Side-chain replacements in a minibinder against an 8-oxo-dGTP diphosphatase

A binder at this site has to cover exposed strands, where nonpolar side chains lie among polar groups, while also meeting the neighboring loops and the start of a helix. Burying nonpolar surface is generally favorable, but a polar group that loses its water needs a new hydrogen-bond partner. The target is the 8-oxo-dGTP diphosphatase from the Parcubacteria group, and the binder is a 69-residue minibinder with two helices. None of these binders has been made or assayed, so all structures and binding effects are predictions.

Target sequence: MKIIYCADIIAHWNGLPNAFVVVERLGSVKGLAFPGGKQEDGELLSATAVRELAEETGLAFAPLGVLGTYAVDGRDPRGHYISTTFIGNASGTIRNEAGKTCTVILSKDLIIARKDEFVFDHFKMFTDYLARGGFHGSHQEGPQAAGLV

Starting binder: MLSLEEEEEEIRRDFAEQVRRHVRIIRKAFEEFGVDDREELDEPVEQLREDFRWFRDQALRELRERARR

This is the structural model for those sequences.
Amino acid sequence: MKIIYCADIIAHWNGLPNAFVVVERLGSVKGLAFPGGKQEDGELLSATAVRELAEETGLAFAPLGVLGTYAVDGRDPRGHYISTTFIGNASGTIRNEAGKTCTVILSKDLIIARKDEFVFDHFKMFTDYLARGGFHGSHQEGPQAAGLV
Amino acid sequence: MLSLEEEEEEIRRDFAEQVRRHVRIIRKAFEEFGVDDREELDEPVEQLREDFRWFRDQALRELRERARR
Repeated sequence: MKIIYCADIIAHWNGLPNAFVVVERLGSVKGLAFPGGKQEDGELLSATAVRELAEETGLAFAPLGVLGTYAVDGRDPRGHYISTTFIGNASGTIRNEAGKTCTVILSKDLIIARKDEFVFDHFKMFTDYLARGGFHGSHQEGPQAAGLV
Repeated sequence: MLSLEEEEEEIRRDFAEQVRRHVRIIRKAFEEFGVDDREELDEPVEQLREDFRWFRDQALRELRERARR
């Protein structure tokens, strides 16, 4: 019954076009995921994205747009989670949050090769990102914009 | 060839359409999850509008800077 709002992040590491910030989850839902987390009270979801990236990876997030809203039932095994997925750049030096996540930088091809390790609907998010033409889909809308939900 | 005013209006329309799509997705999720309280949408929708306003304003600033040469 309770809906949980979260932000997830597809970010290029230090502006490099073929470097994506991914985390290895060590907790209750183990696997690869894009960084993200639950919204806190009084917080915009863009602020959630900035805070969670910093907490999990030590990186500073510059959000540049929204990829989509992901709300399909069962996308998160823990309950009813609605994600707003931000796109942008992450900068700085990786500093993992001890005991919670391990940050890895993966190329497009490595994410695709390791697709079965991704939890939630996060590989779907990545394929939607690629389909929109990545970062610069300004006047062209990709599959996520066509209301896949 | 579009005027600056026409390009600005196109940007505003595009962001308004994006907001409507995302709000529709959230509403459909409420129906699927069995949440009947429409007032529970008000805060998430306003937060979404505020985030999109920021991105829209960034796009408008970039357009205006390019138009100044």

Each variant is built on the template, meaning the best design so far, and is compared with it. Replacements are always in the binder, and target residues are marked as such.

Variant 1, I25->A + F33->A + P44->A, is predicted to diminish binding. In the template, I25 of helix 1 rests on target T69, F33 sits among target I3, D73, H80 and I82, and P44 of helix 2 meets target Y5. With all three cut to alanine, the binder has no reliable placement. Lost nonpolar surface is a plausible cause, though the three effects cannot be separated here.

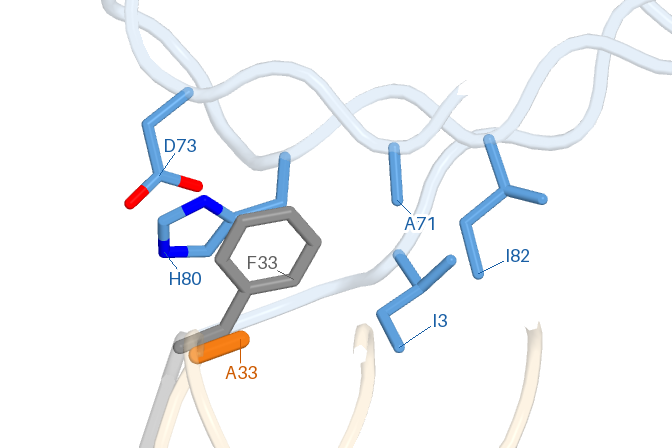
F33->A near target I3, D73, H80 and I82, with the old side chain in gray, the new one in orange and target residues in blue. These views use one predicted model apiece and draw its polar contacts as dashes; the discussion ignores those that don't recur across predictions.

Variant 2 is P44->A alone, and the modelled interface improves. Alanine keeps the contact with target Y5, and binder E40 gains a hydrogen bond to that same tyrosine. Replacing proline restores a backbone NH, which may let this part of helix 2 settle into a better geometry. The variant becomes the template, and the loss in variant 1 now points toward its other two replacements.

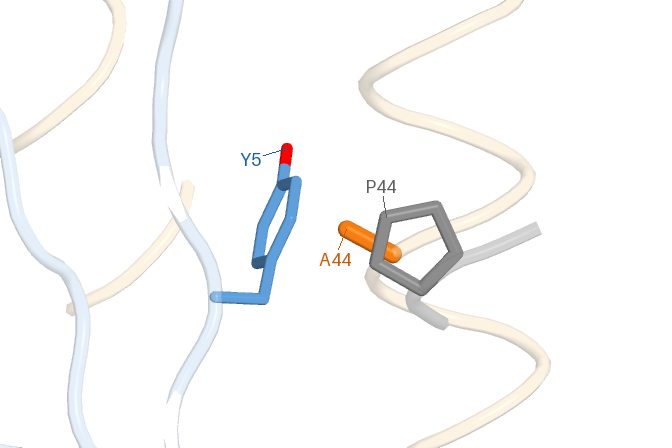
P44->A beside target Y5.

Variant 3, F33->D + A44->V + Q47->I, brings a large predicted loss. No dependable bound arrangement emerges. Aspartate puts a negative charge where the ring touched target I3 and the acidic target D73, valine is less suited to a helix than alanine, and isoleucine cannot make the hydrogen bond from Q47 to target Q39. Any of these could contribute.

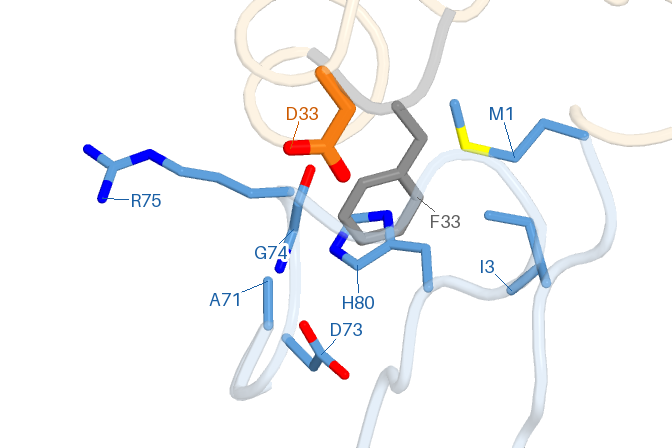
F33->D with target I3, D73, R75 and H80 nearby.

With F52->Y, variant 4 is expected to be a weaker binder. Either ring at this helix 2 position lies against target V66, so the contacts do not explain the difference. One possibility is that the added hydroxyl is partly buried without a partner.

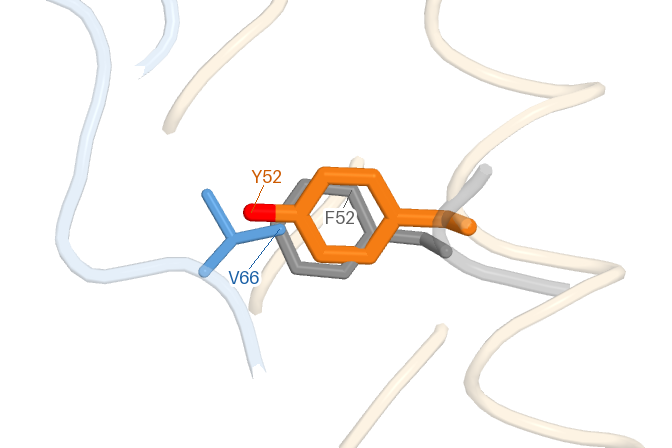
F52->Y next to target V66.

Variant 5 carries H22->N and is predicted to boost binding. The histidine in helix 1 lay across target G68 and T69 and hydrogen-bonded to the backbone of the threonine. Asparagine gives up that packing but bonds to both the backbone and the side chain of target T69. A compact amide, able to donate and accept at once, seems to match this polar spot on the strand better. N22 joins A44 in the template.

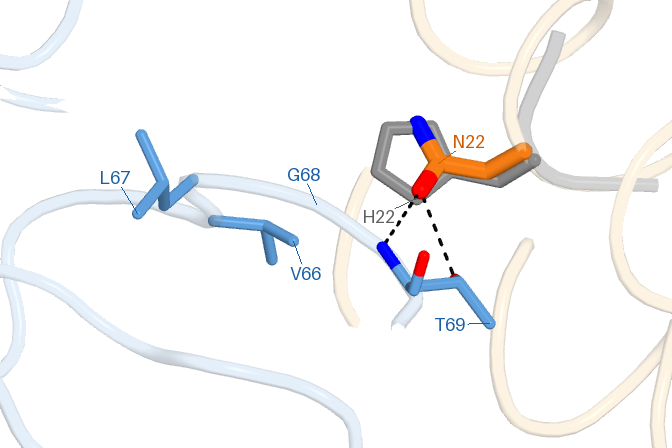
H22->N along target V66, L67, G68 and T69.

Variant 6, D14->N + E32->T + F55->Y, underperforms badly in silico. F55 of helix 2 covered target P63, L64, G65, V66 and F86, whereas tyrosine reaches only L64 and G65 of that patch. Binder D51 also loses its packing and backbone hydrogen bond at target S46, and position 14 lets go of target H139. New contacts, from T32 to target D73 and from binder I26 to target T69 and I82, do not compensate. The hydroxyl may be displacing the ring from a nonpolar seat, although that replacement is not isolated.

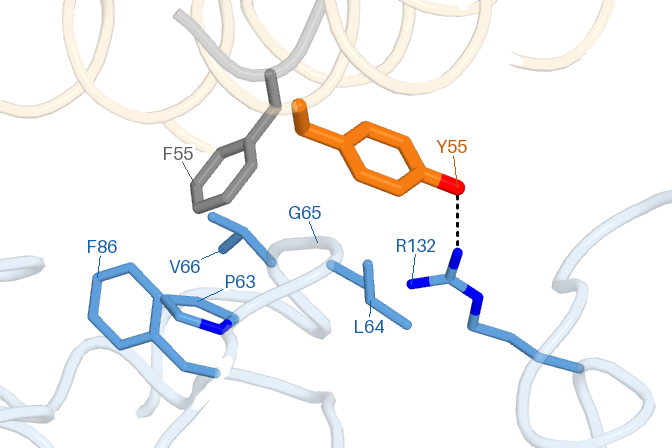
F55->Y by target P63, L64, G65, V66, F86 and R132.

In variant 7, V35->I + E40->Q + F55->Y, the modelled interface deteriorates sharply. The template has loop residue V35 against target I3 and E40 bonded to target Y5, but the variant's placement is too uncertain to follow either contact. Tyrosine at 55 is common to this loss and the previous one, which adds to the suspicion without clearing the other two replacements.

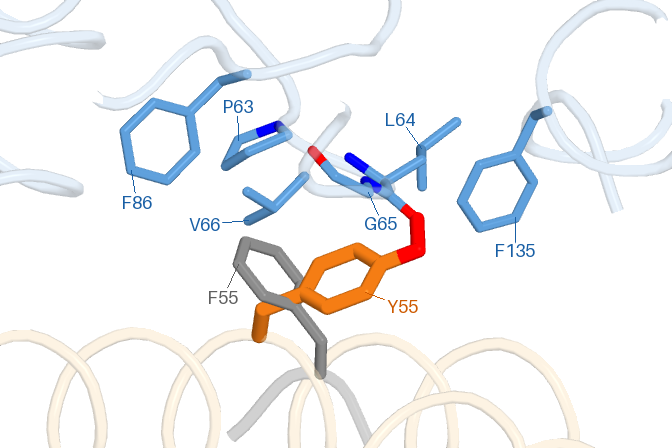
F55->Y with target P63 through V66, F86 and F135.

Variant 8, F33->A alone, is expected to be a much weaker binder. A methyl group cannot span target I3, D73, H80 and I82 as the phenyl ring does, and the binder no longer docks convincingly. Since nothing else changes, the ring appears to anchor this end of helix 1.

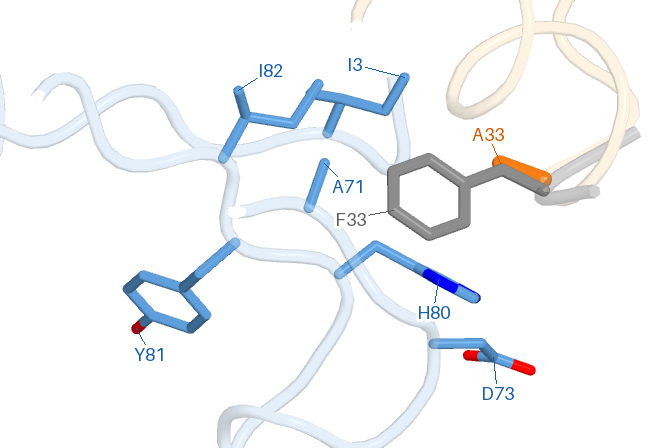
F33->A amid target I3, D73, H80, Y81 and I82.

For variant 9, I25->V + F33->A + E43->R, the predicted loss is large. Of the ring's former partners, A33 keeps only target H80. V25 still touches target T69, and position 43 has no lasting target contact in either form. Binder A29 gains a contact with target I82, but D51 loses its packing and backbone bond at target S46. Given variant 8, the missing ring is probably enough to account for the result.

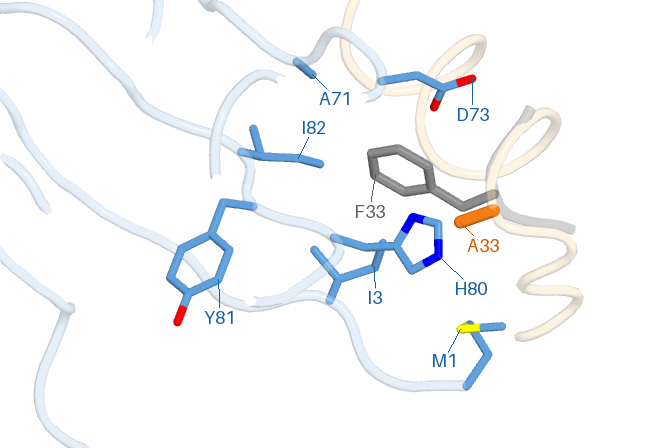
F33->A facing target M1, I3, D73, H80 and I82.

Variant 10, R21->L + E32->Q + A59->N, underperforms the template in silico. Position 21 makes no stable target contact before or after. Q32 grazes target A71, V72 and D73, where glutamate grazed only the aspartate, N59 brushes target L64, and binder A29 settles onto target I82. These small additions offer no clear reason for the loss.

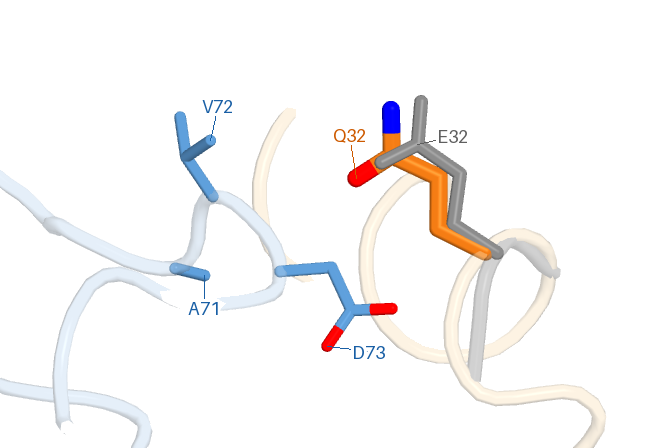
E32->Q near target A71, V72 and D73.

Variant 11 combines E7->D + A29->S + F55->R and is predicted to diminish binding greatly. There is no trustworthy bound structure to inspect. In the template, E7 has no regular partner and A29 only skims target A71 and I82, while F55 covers a broad, mostly nonpolar patch. A charged arginine on that patch is the likeliest problem, though serine may also weaken helix 1.

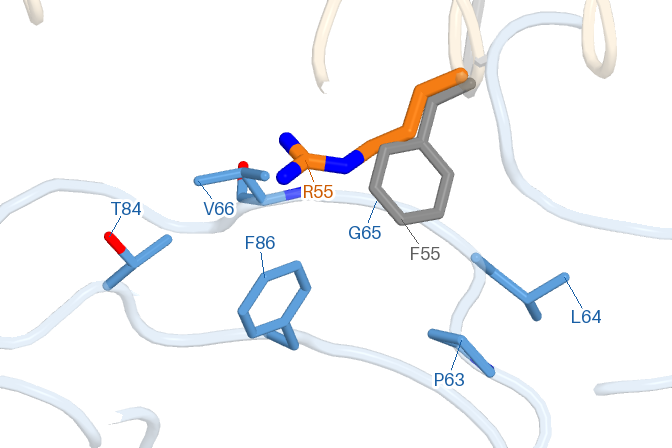
F55->R, with the variant laid onto the earlier design's pose, by target P63 through V66, T84 and F86.

Variant 12 makes the single replacement D51->Y, and the modelled interface deteriorates severely. The aspartate in helix 2 hydrogen-bonds to both the backbone and the side chain of target S46 and lies against target F86. With tyrosine, the binder finds no well-defined position. A carboxylate suits the free NH groups at the start of a target helix, and a bulky ring probably both forfeits those bonds and crowds the site.

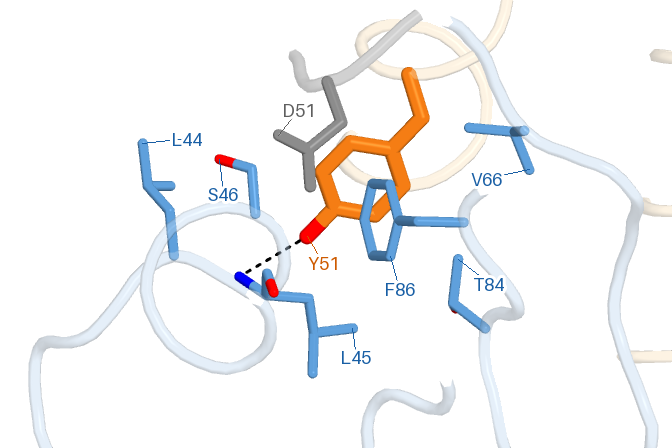
D51->Y beside target L44, L45, S46 and F86.

Variant 13, F15->H + E50->P + D51->E, leaves predicted binding about the same. Glutamate at 51 preserves the bonds to target S46 and the contact with target F86, suggesting that the carboxylate matters more than the exact length. Proline at 50 drops the contact with target L44, binder L48 picks up target T84, and position 15 stays uninvolved. Opposing effects may cancel, and the template is kept.

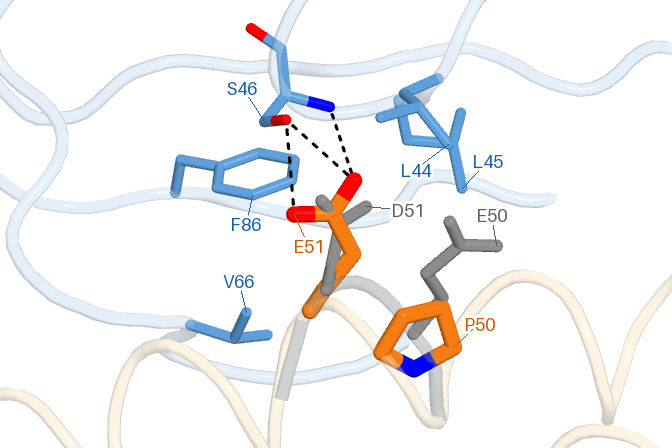
D51->E and E50->P near target L44, L45, S46 and F86.

Variant 14, S3->T, performs on a par with the template in silico. Neither residue in this N-terminal loop holds a contact with the target, so an extra methyl group presumably has little to act on. It is not carried forward.

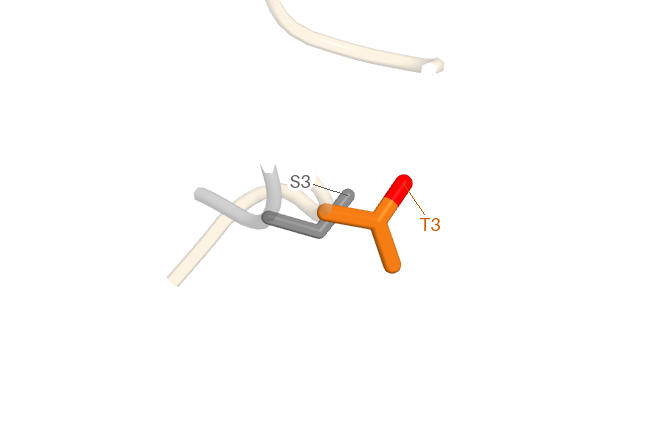
S3->T, with no target residue close enough to be drawn.

Variant 15, I25->A + E32->D + E50->L, gives a predicted gain. A25 still touches target T69, D32 remains at the fringe of target D73, and L50 takes over the contact with target L44. Binder A29 now rests on target I82, and Q47 moves from target L45 to target L44. Leucine is a more natural partner for another leucine than glutamate is, and a smaller residue at 25 may let helix 1 sit closer, but the credit belongs to the set. All three enter the template. The tolerance for A25 also suggests that the missing phenylalanine drove the loss in variant 1.

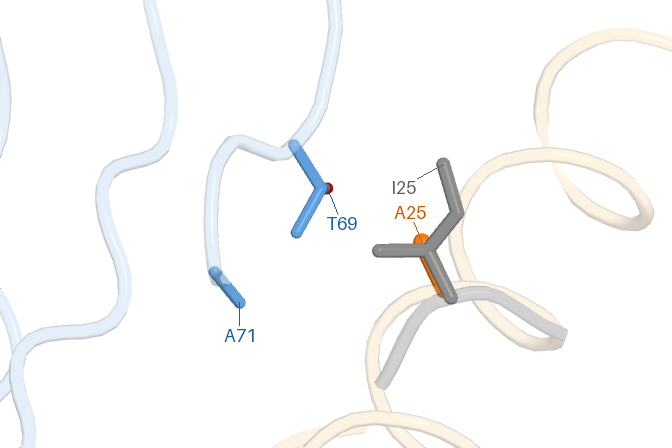
I25->A beside target T69 and A71.

Variant 16 applies F33->A to this new template and is expected to be a weaker binder. Alanine retains target I3 and H80 but loses target D73 and I82, and the binder shifts on the surface. The penalty is milder than in variant 8, perhaps because the updated interface holds better elsewhere, yet the ring is still preferred.

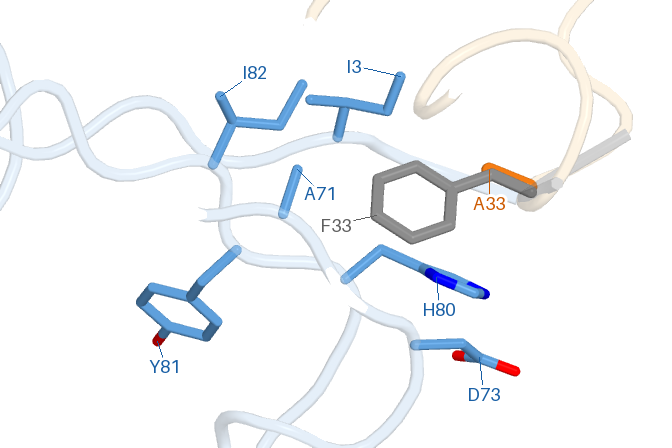
F33->A with target I3, A71, D73, H80 and I82.

Variant 17, E10->Y + F30->A + E40->L, shows a steep predicted loss. The bound position becomes uncertain. E10 only brushed target H139, but F30 lay on target I3 and I82, the same pair that F33 touches, and E40 bonded to target Y5. Removing the ring or the hydrogen bond could each be costly, and their shares are unknown.

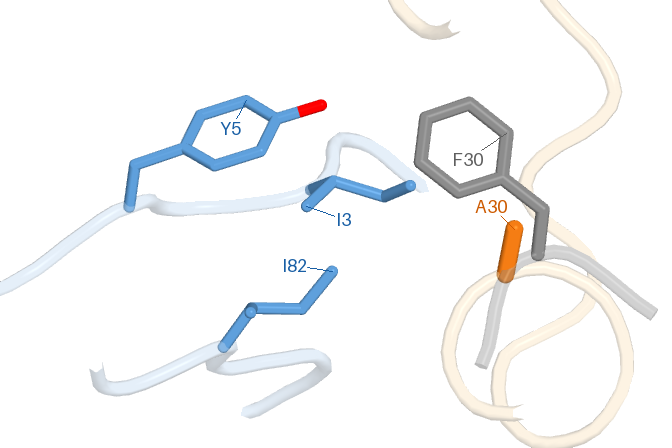
F30->A, with the variant laid onto the earlier design's pose, near target I3, Y5 and I82.

The best design overall is variant 15, which differs from the start by H22->N + I25->A + E32->D + P44->A + E50->L. It far outperforms the starting binder in silico, and its interface is modelled with confidence.

Final binder: MLSLEEEEEEIRRDFAEQVRRNVRAIRKAFEDFGVDDREELDEAVEQLRLDFRWFRDQALRELRERARR

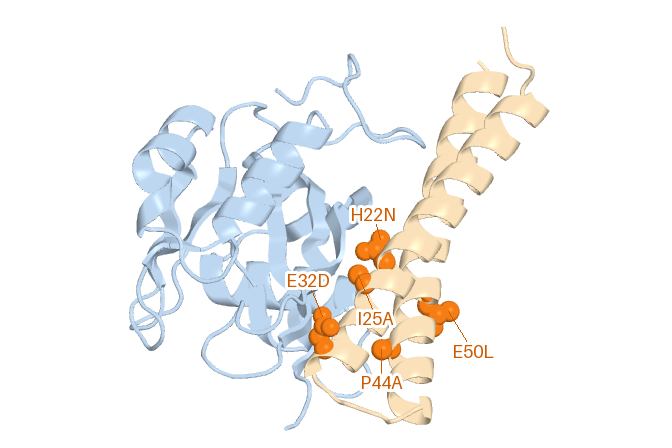
The whole final complex, with the target in pale blue, the binder in pale orange and the side chains that differ from the start as orange spheres.

For this target, the predictions favor phenylalanines on the nonpolar patches and compact hydrogen-bonding groups beside them. On helix 1, F33 is the best-supported anchor, covering target I3, D73, H80 and I82, with F30 sharing the two isoleucines. On helix 2, F52 meets target V66, and F55 spans target P63 through V66 and F86. The evidence for F30 and F55 comes only from combined replacements. The favored polar groups are an asparagine at 22 for target T69 and a carboxylate at 51 for target S46, while E40 and Q47 supply bonds to target Y5 and Q39. Alanine is preferred over proline at 44, and A25, D32 and L50 are favored as a group. The models argue against shrinking F33, adding a hydroxyl to F52 or putting tyrosine at 51, and, less directly, against trimming F30, placing a charge at 33 or making position 55 more polar.